# Antibody mutations at the surface of a plant LYR protein

The target is a Complex 1 LYR protein domain-containing protein from flowering plants (Mesangiospermae), and the binder is an antibody Fv.

Target sequence: MQKALGVYGQVLRLVRRLPKDSRPYYAKYARENFVNYRDVEANDTQFLDELFLRAYNHSLWVLNKYSVDESAATKLKEICCG

Starting Fv: VH: QVQLQESGPGLVKPSETLSLTCTVSGFNVLAYGAHWVRQAPGKGLEWLGVIQMYGSPTYNTPFTSRLTISVDTSKNQFSLKLSSVTAADTAVYYCARSDFNVIDHWGQGTLVTVSS VL: EIVLTQSPDFQSVTPKEKVTITCRASQSVGIGLHWYQQKPDQSPKLLIKHADTLQSGIPSRFSGSGSGTDFTLTINSLEAEDAATYYCQQDREYPWTFGQGTKLEIK

The two are predicted to dock like this:
């Protein structure tokens, strides 16, 4: 729960780095995925680690697509990849 | 390797319940979206619905009263039940997974025929 | 519900030619549009995600473009194995929807 909120918060922060026209799409996308996974139990640590790694890698891909420097995702990397 | 495989009866009688299972390997079903999509013979693809383990399933509008999608985490499987079937439900049924919001892997499909 | 309309429904094409398939959304889907290839008697296969990003393992002759409501799948120098039905799909809102399909045959 708390780690998932941290990931969600950092993803929304990255969305603000995207072009204005793309922000609504990625914000909705992030919110829908957070809602779908927010109740994942903390004792499923391997499962959550895989999910957060995928979220980080997907975020890097989006940043690269819009020419946003990877350094914007440093905090997200710390949370997702530990 | 990521694999999805549909299983279940190929023939279902009208008014009965169509029941299918998707067995997955190479990934944890909890970490992905689990989808069902069907294709009537000679027709296009029709999205039926999705479930993520900790979310409520979402169904395509015509199916909300007849369709149930569920997950069995102990078997790494997810399932479809479609009640009160008619000949219009004859189709190839695919299970698929989504990586976040991109369907990236599909099962090979199983034909279900609704006939007396 | 977002309706996706593909054009053309069917096209008979000569190998080595450039093929263009369009998909028009009834309302904006941003870049939440994906393309699938379905060969006869096979399951669909992801070709392009997020309008223009080629899936790993897909030949570079395939490309995608567009955003919002108008999208294009292009096959540069068609190969015989590209005979298939092509579908666009949107993920902007539930229910997710597919286009009606575009069938390509080889002359």
């Amino acid at each position: 729960m708390q780690k998932a909120l941290g990931v969600y918060g950092q993803v929304l922060r990255l969305v603000r780095r995207l072009p204005k026209d793309s922000r609504p799409y990625y914000a909705k996308y992030a919110r829908e995925n957070f809602v779908n996974y927010r109740d994942v139990e903390a004792n499923d640590t391997q499962f959550l680690d895989e999910l957060f790694l995928r979220a980080y890698n997907h975020s890097l891909w989006v940043l690269n697509k819009y020419s946003v420097d990877e350094s914007a995702a440093t905090k997200l990397k710390e949370i997702c990849c530990g | 390797q990521v694999q999805l495989q549909e299983s279940g009866p190929g023939l279902v009688k009208p008014s009965e319940t169509l029941s299918l299972t998707c067995t997955v390997s190479g990934f944890n079903v909890l970490a992905y979206g689990a989808h069902w999509v069907r294709q009537a013979p000679g027709k296009g693809l029709e999205w039926l619905g999705v479930i993520q383990m900790y979310g409520s399933p979402t169904y395509n509008t015509p199916f909300t009263s007849r369709l149930t999608i569920s997950v069995d985490t102990s078997k790494n499987q997810f399932s479809l039940k479609l009640s009160s079937v008619t000949a219009a439900d004859t189709a190839v049924y695919y299970c698929a997974r989504s990586d976040f919001n991109v369907i990236d892997h599909w099962g090979q499909g199983t034909l279900v025929t609704v006939s007396s | 519900e977002i309706v996706l309309t593909q054009s053309p429904d069917f096209q008979s094409v000569t190998p080595k030619e450039k093929v263009t398939i369009t998909c028009r959304a009834s309302q904006s889907v941003g870049i939440g549009l994906h393309w699938y290839q379905q060969k006869p008697d096979q399951s669909p296969k992801l070709l392009i995600k997020h309008a223009d990003t080629l899936q790993s393992g897909i030949p570079s002759r395939f490309s995608g473009s567009g955003s919002g409501t108008d999208f294009t799948l292009t096959i540069n120098s068609l190969e015989a194995e590209d005979a298939a039905t092509y579908y666009c799909q949107q993920d902007r809102e539930y229910p997710w929807t597919f286009g009606q399909g575009t069938k390509l045959e080889i002359k």

The site is largely helical. At the start, the heavy chain faces target Y29, N36, Y37, F47 and R54, while the light chain faces target Y25, Y26, W61 and K65. Numbering runs sequentially along each chain, without an antibody numbering scheme. All structures and binding outcomes here are computed, and none has been tested by experiment. Each mutant is compared with its parent, the best design up to that point.

## Light-chain D52E

Light-chain D52, in CDR-L2, forms a salt bridge with target K65. Lengthening it to glutamate is predicted to weaken binding, so the parent stays. The mutant has no reliable pose, but since the charge is unchanged, side-chain length probably matters here.

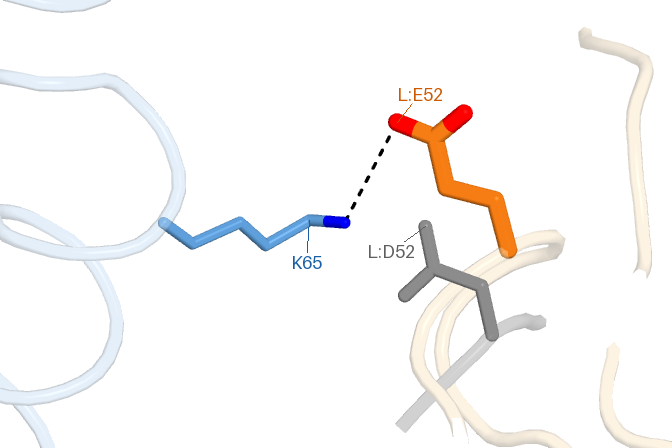
Light-chain D52E beside target K65, with the old side chain gray, the new one orange and the target blue. These views use one predicted model apiece and draw its polar contacts as dashes; the text counts only contacts that most of the models share.

## Light-chain D52Y and D91F

Two light-chain aspartates become aromatic: D52, which pairs with target K65, and D91, which hydrogen-bonds to target Y25 from CDR-L3. This mutant is expected to be a weaker binder and cannot be placed with confidence. Losing either polar contact could be responsible.

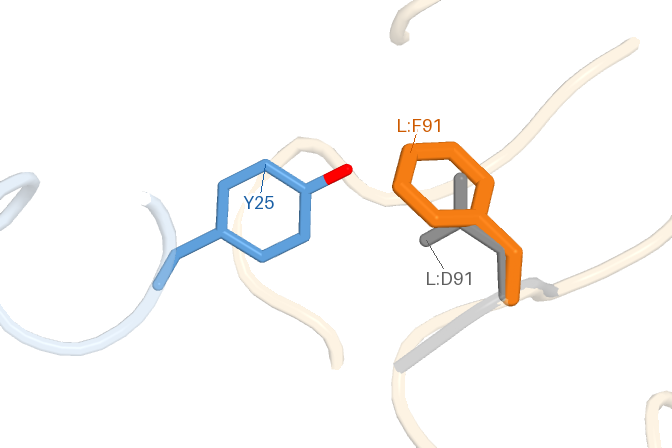
Light-chain D91F near target Y25, overlaid on the parent's pose.

## Heavy-chain Y54A

In CDR-H2, heavy-chain Y54 rests against target V40 and hydrogen-bonds to target D44. Trimming it to alanine leaves predicted binding about the same, and the tyrosine is retained. Alanine makes no lasting contact, while heavy-chain M53 settles against target N36. Either the ring contributes little or its neighbour compensates.

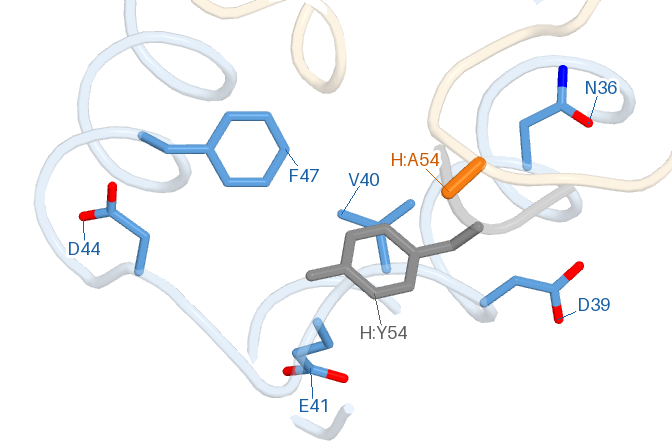
Heavy-chain Y54A with target N36, V40 and D44.

## Heavy-chain L30P and Y32N

Both mutations fall in CDR-H1, where heavy-chain L30 touches target F47 and heavy-chain Y32 lies against target R54. Together they are predicted to weaken binding. No dependable pose emerges, so the cause is uncertain: proline may distort the loop, or asparagine may be a poor substitute for a ring beside arginine.

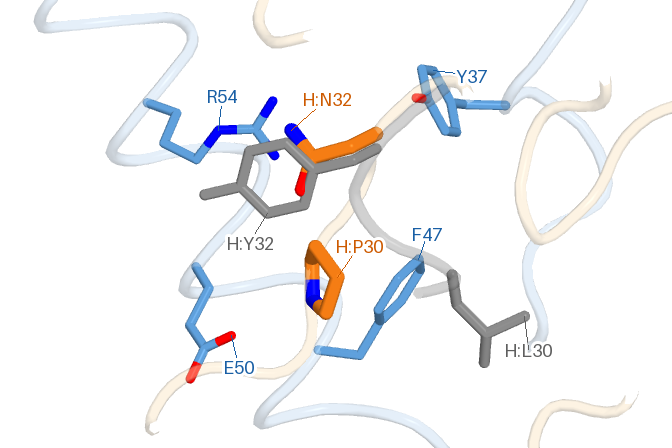
Heavy-chain L30P and Y32N near target F47 and R54, overlaid on the parent's pose.

## Heavy-chain N101F and light-chain R92E

Heavy-chain N101, in CDR-H3, hydrogen-bonds to target Y25 and touches target Y29. Light-chain R92, in CDR-L3, leans on target Y25 and bonds through its backbone to target K28, bringing two positive charges close. The mutant is expected to bind more weakly, and its placement is uncertain. Glutamate ought to relieve the repulsion, which casts suspicion on the bulky phenylalanine, though neither mutation is tested alone.

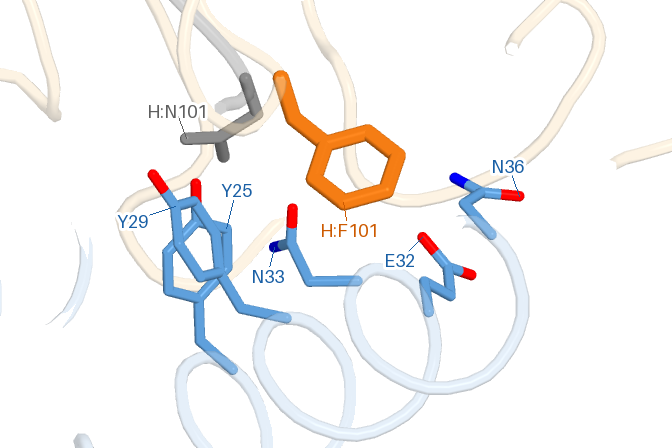
Heavy-chain N101F with target Y25, Y29 and N33.

## Heavy-chain F100Y and light-chain R92L

Heavy-chain F100, nestled among target Y29, N33, L51, R54 and A55, gains a hydroxyl, while light-chain R92 loses its charge beside target K28. The pair is predicted to strengthen binding, and this mutant becomes the parent.

Heavy-chain Y100 hydrogen-bonds to target Y37 and the backbone of target A55, and reaches target H58. Light-chain L92 keeps the backbone bond to target K28. Elsewhere, light-chain H50 and T53 gain hydrogen bonds to target Y25 and K65, respectively. The added bonds, the relief of repulsion or both could explain the gain.

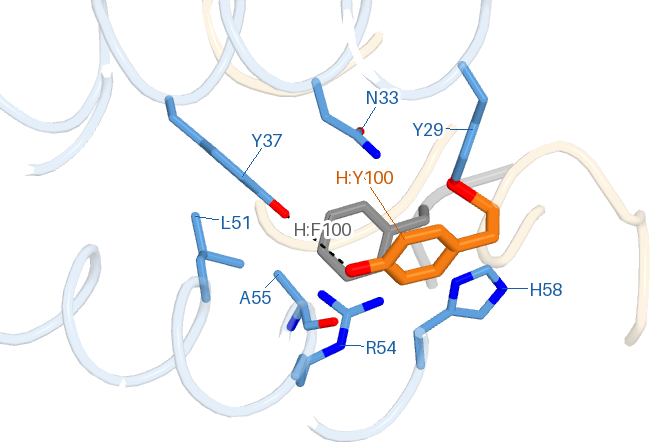
Heavy-chain F100Y with target Y29, Y37, R54, A55 and H58.

## Heavy-chain L30M and light-chain T53E

Heavy-chain L30 contacts target F47, and light-chain T53, in CDR-L2, sits against target W61 while hydrogen-bonding to target K65. Changing both gives what is expected to be a weaker binder. Methionine still meets target F47, and glutamate trades the bond to target K65 for one to target W61. That trade may be unfavourable, or the more flexible methionine may fit less well.

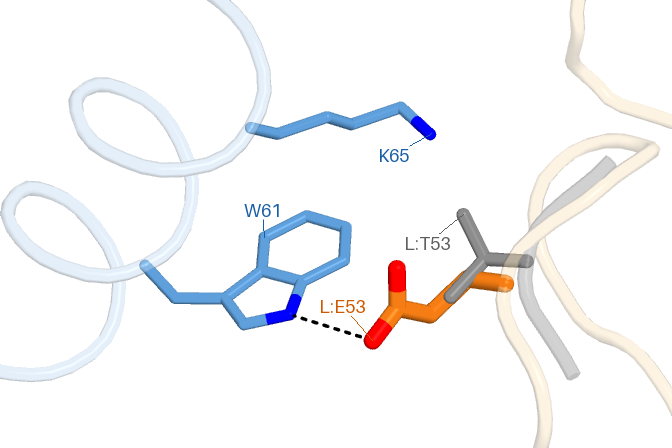
Light-chain T53E with target W61 and K65.

## Heavy-chain M53H and Y54H

In this parent, heavy-chain M53 touches target N36 and L51, and heavy-chain Y54 touches target V40 and N43. Two histidines here are predicted to weaken binding. The first shifts to target Y37, V40 and F47, while the second only grazes target N36 and D39, suggesting that the loop sits less snugly.

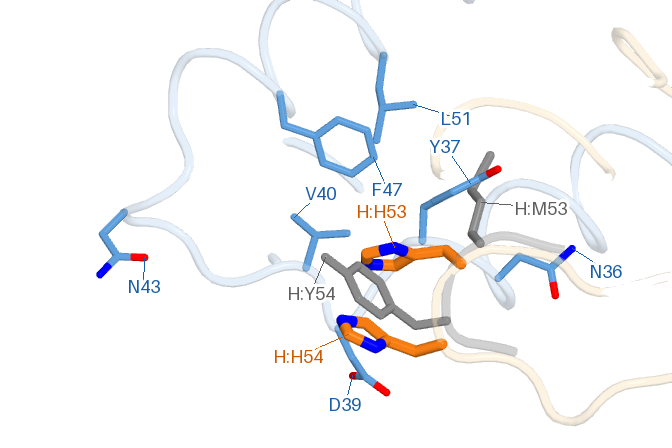
Heavy-chain M53H and Y54H with target N36, Y37, V40 and F47.

## Heavy-chain M53N and N101E, light-chain I31E

This mutant alters heavy-chain M53 beside target N36 and L51, heavy-chain N101 beside target Y29, and light-chain I31, which covers target Y25 and Y26 from CDR-L1. It is expected to be a far weaker binder, and no trustworthy pose is found. Putting two carboxylates against a tyrosine-rich surface may carry a heavy cost in desolvation, but the three effects cannot be separated.

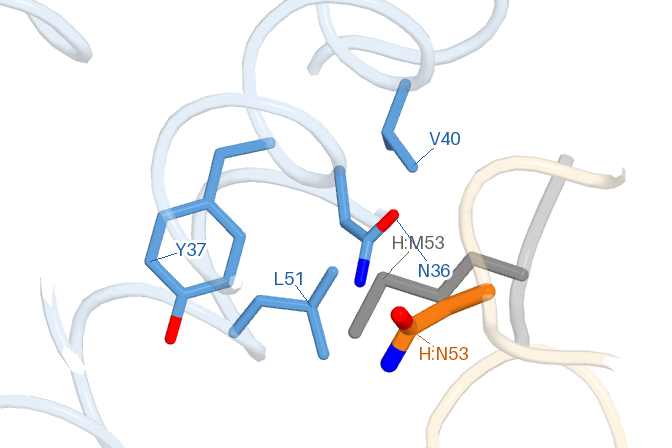
Heavy-chain M53N near target N36 and L51, overlaid on the parent's pose.

## Heavy-chain Y100F and light-chain G30L

Heavy-chain Y100, hydrogen-bonded to target Y37 and A55, returns to phenylalanine. Light-chain G30, in CDR-L1, has no steady contact and becomes leucine. Predicted binding strengthens, and both mutations are carried forward.

The phenylalanine lies among target Y29, N33, R54 and H58, and the leucine reaches target P24 and Y25. The hydroxyl therefore seems dispensable in this setting, and the added hydrophobic contact is a plausible source of the gain.

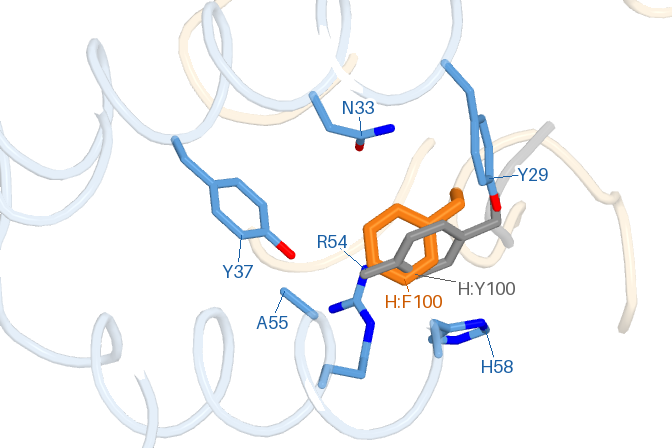
Heavy-chain Y100F with target Y29, N33, Y37, R54 and H58.

## Heavy-chain M53G and G55R, light-chain T53E

Heavy-chain M53 now lies against target N36, Y37 and V40, while heavy-chain G55 has no stable partner. Light-chain T53 still contacts target W61 and K65. The triple mutant is expected to be a stronger binder and takes over as parent.

Heavy-chain R55 runs along target V35 and N36, hydrogen-bonding to the latter. Heavy-chain G53 hardly meets the target, but heavy-chain Q52 and the backbone of heavy-chain L30 now bond to target Y37, perhaps because removing methionine makes room. Heavy-chain F100 leaves target N33 and R54 and picks up target Y26. Light-chain E53 again bonds to target W61. Since it also appeared in a mutant predicted to bind more weakly, the CDR-H2 pair is the likelier cause.

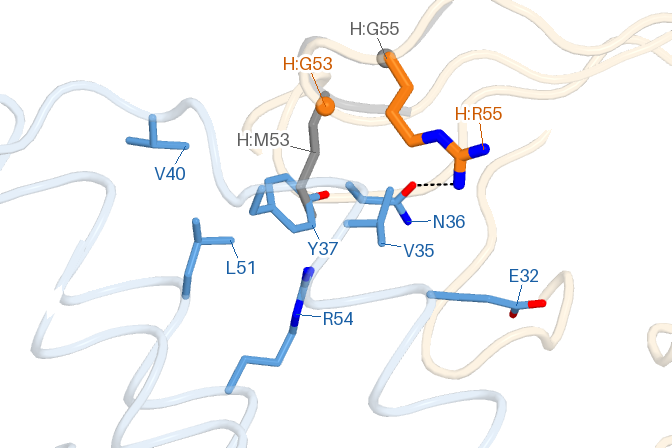
Heavy-chain M53G and G55R with target V35, N36 and Y37.

## Heavy-chain G53N and R55L

Heavy-chain G53 only brushes target N36 and Y37, while heavy-chain R55 engages target V35 and N36. Replacing both is predicted to weaken binding. Asparagine bonds to target Y37, but the backbones of heavy-chain L30 and A31 lose their bonds to it. Leucine touches target N36 without a hydrogen bond. Either loss could account for the result.

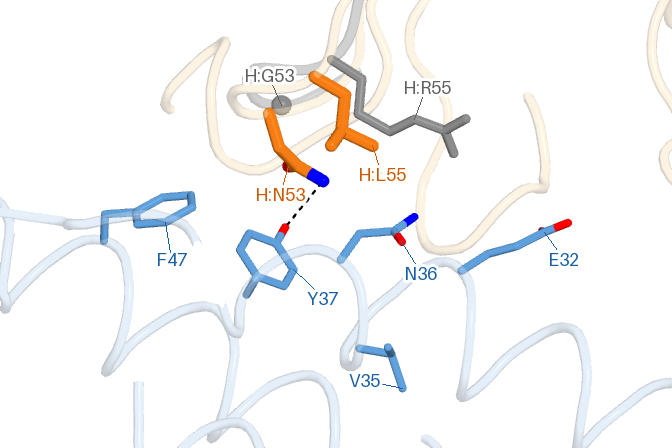
Heavy-chain G53N and R55L with target V35, N36 and Y37.

## Heavy-chain R55Q and light-chain D91F

Heavy-chain R55 hydrogen-bonds to target N36, and light-chain D91 to target Y25. With both mutated, expected binding is much the same, so the parent stands. Glutamine stays against target N36 and bonds to target D39, while phenylalanine meets target Y25 and Y29. The CDR-H1 backbone now holds target Y37 through heavy-chain G33. Gains and losses appear to balance.

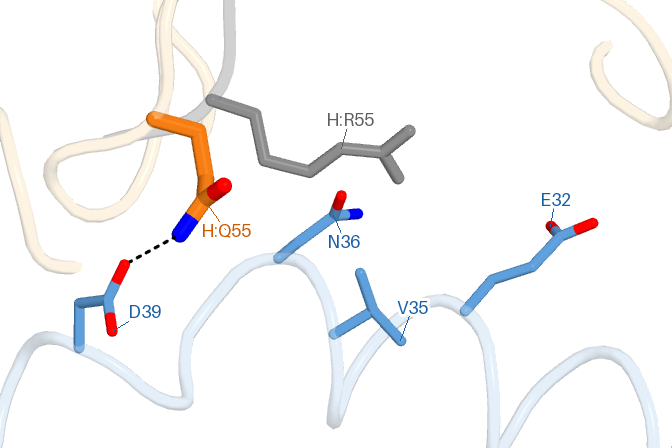
Heavy-chain R55Q with target V35, N36 and D39.

## Light-chain E53I

Light-chain E53 both touches and hydrogen-bonds to target W61. Isoleucine makes little difference to predicted binding and is not adopted. It lies against target W61 and K65, and light-chain H50 regains contact with that tryptophan, so nonpolar contact seems able to replace the hydrogen bond.

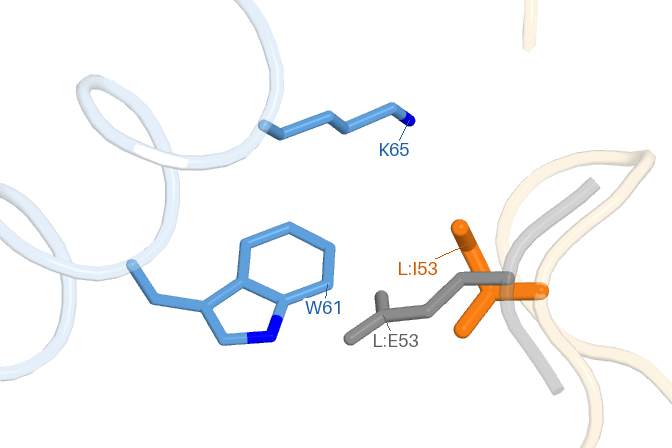
Light-chain E53I with target W61 and K65.

## Heavy-chain F100T

Heavy-chain F100 is surrounded by target Y26, Y29, H58 and V62. The much smaller threonine is expected to bind about as well, and the parent is kept. Threonine retains only target Y29 and H58, and heavy-chain D99 loses its hydrogen bond to target H58. The contacts do not explain why these losses cost so little.

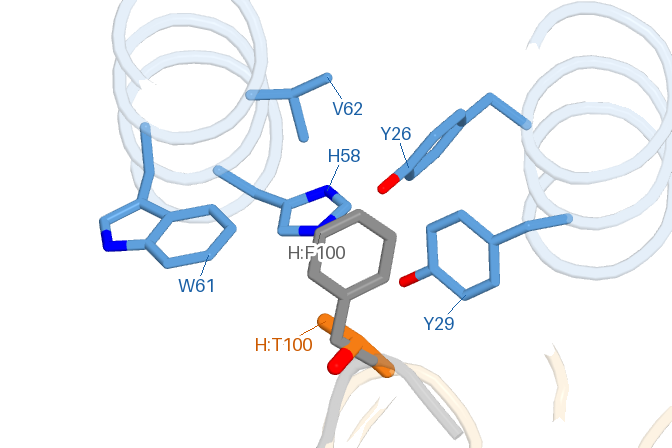
Heavy-chain F100T with target Y26, Y29, H58 and V62.

## Light-chain G32L

Light-chain G32, in CDR-L1, makes only glancing contact with target Y25. Leucine here is predicted to strengthen binding and is kept. It sits against target Y25 as light-chain L30 and I31 give up that contact. Light-chain L30 moves to target D21 and S22, and heavy-chain N101 gains a hydrogen bond to target Y25. This single mutation probably helps by filling space beside the ring and resettling its neighbours.

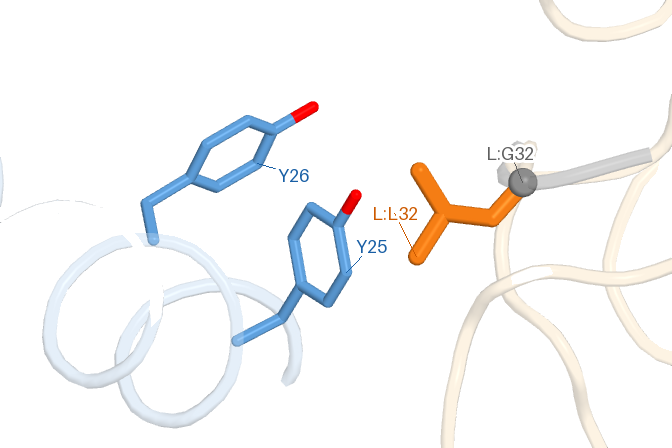
Light-chain G32L with target Y25 and Y26, the parent overlaid on the mutant's pose.

## The resulting design

The light-chain G32L mutant is the best of the series and is expected to be a far stronger binder than the starting Fv, with a confidently modelled interface. It carries heavy-chain M53G and G55R, and light-chain G30L, G32L, T53E and R92L.

Final Fv: VH: QVQLQESGPGLVKPSETLSLTCTVSGFNVLAYGAHWVRQAPGKGLEWLGVIQGYRSPTYNTPFTSRLTISVDTSKNQFSLKLSSVTAADTAVYYCARSDFNVIDHWGQGTLVTVSS VL: EIVLTQSPDFQSVTPKEKVTITCRASQSVLILLHWYQQKPDQSPKLLIKHADELQSGIPSRFSGSGSGTDFTLTINSLEAEDAATYYCQQDLEYPWTFGQGTKLEIK

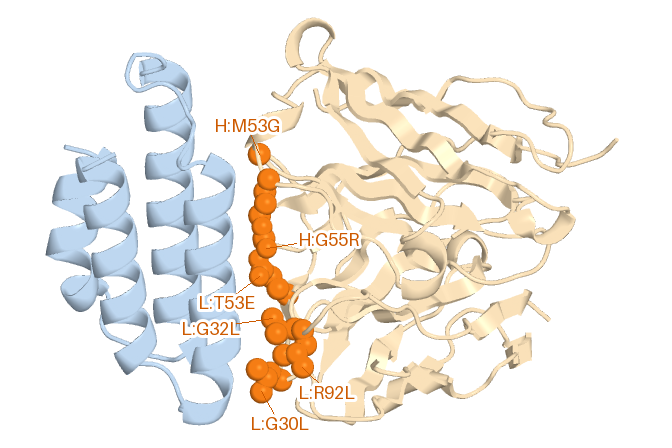
The final complex, with the target pale blue, the binder pale orange and side chains that differ from the start as orange spheres.

## What this target wants from a binder

Around target Y25, the predictions favor hydrophobic side chains. The evidence is cleanest for light-chain L32, while light-chain L30 and L92 each arrive with another mutation. Heavy-chain N101 and light-chain D91 supply hydrogen bonds to the same tyrosine. Next to them, heavy-chain F100 fills the space around target Y29 and H58, although threonine is tolerated.

At target N36 and Y37, the favored arrangement is glycine at heavy-chain 53 and a long polar residue at heavy-chain 55, with the CDR-H1 backbone free to bond to the tyrosine. Target R54 and K65 are met by aspartates, heavy-chain D99 and light-chain D52, while target W61 accepts either glutamate or isoleucine at light-chain 53.

The predictions argue against replacing light-chain D52, even with glutamate. On the less direct evidence of combined mutations, they also disfavor bulk or charge at heavy-chain 101, an acid at light-chain 31, paired histidines at heavy-chain 53 and 54, and disturbing heavy-chain L30 and Y32.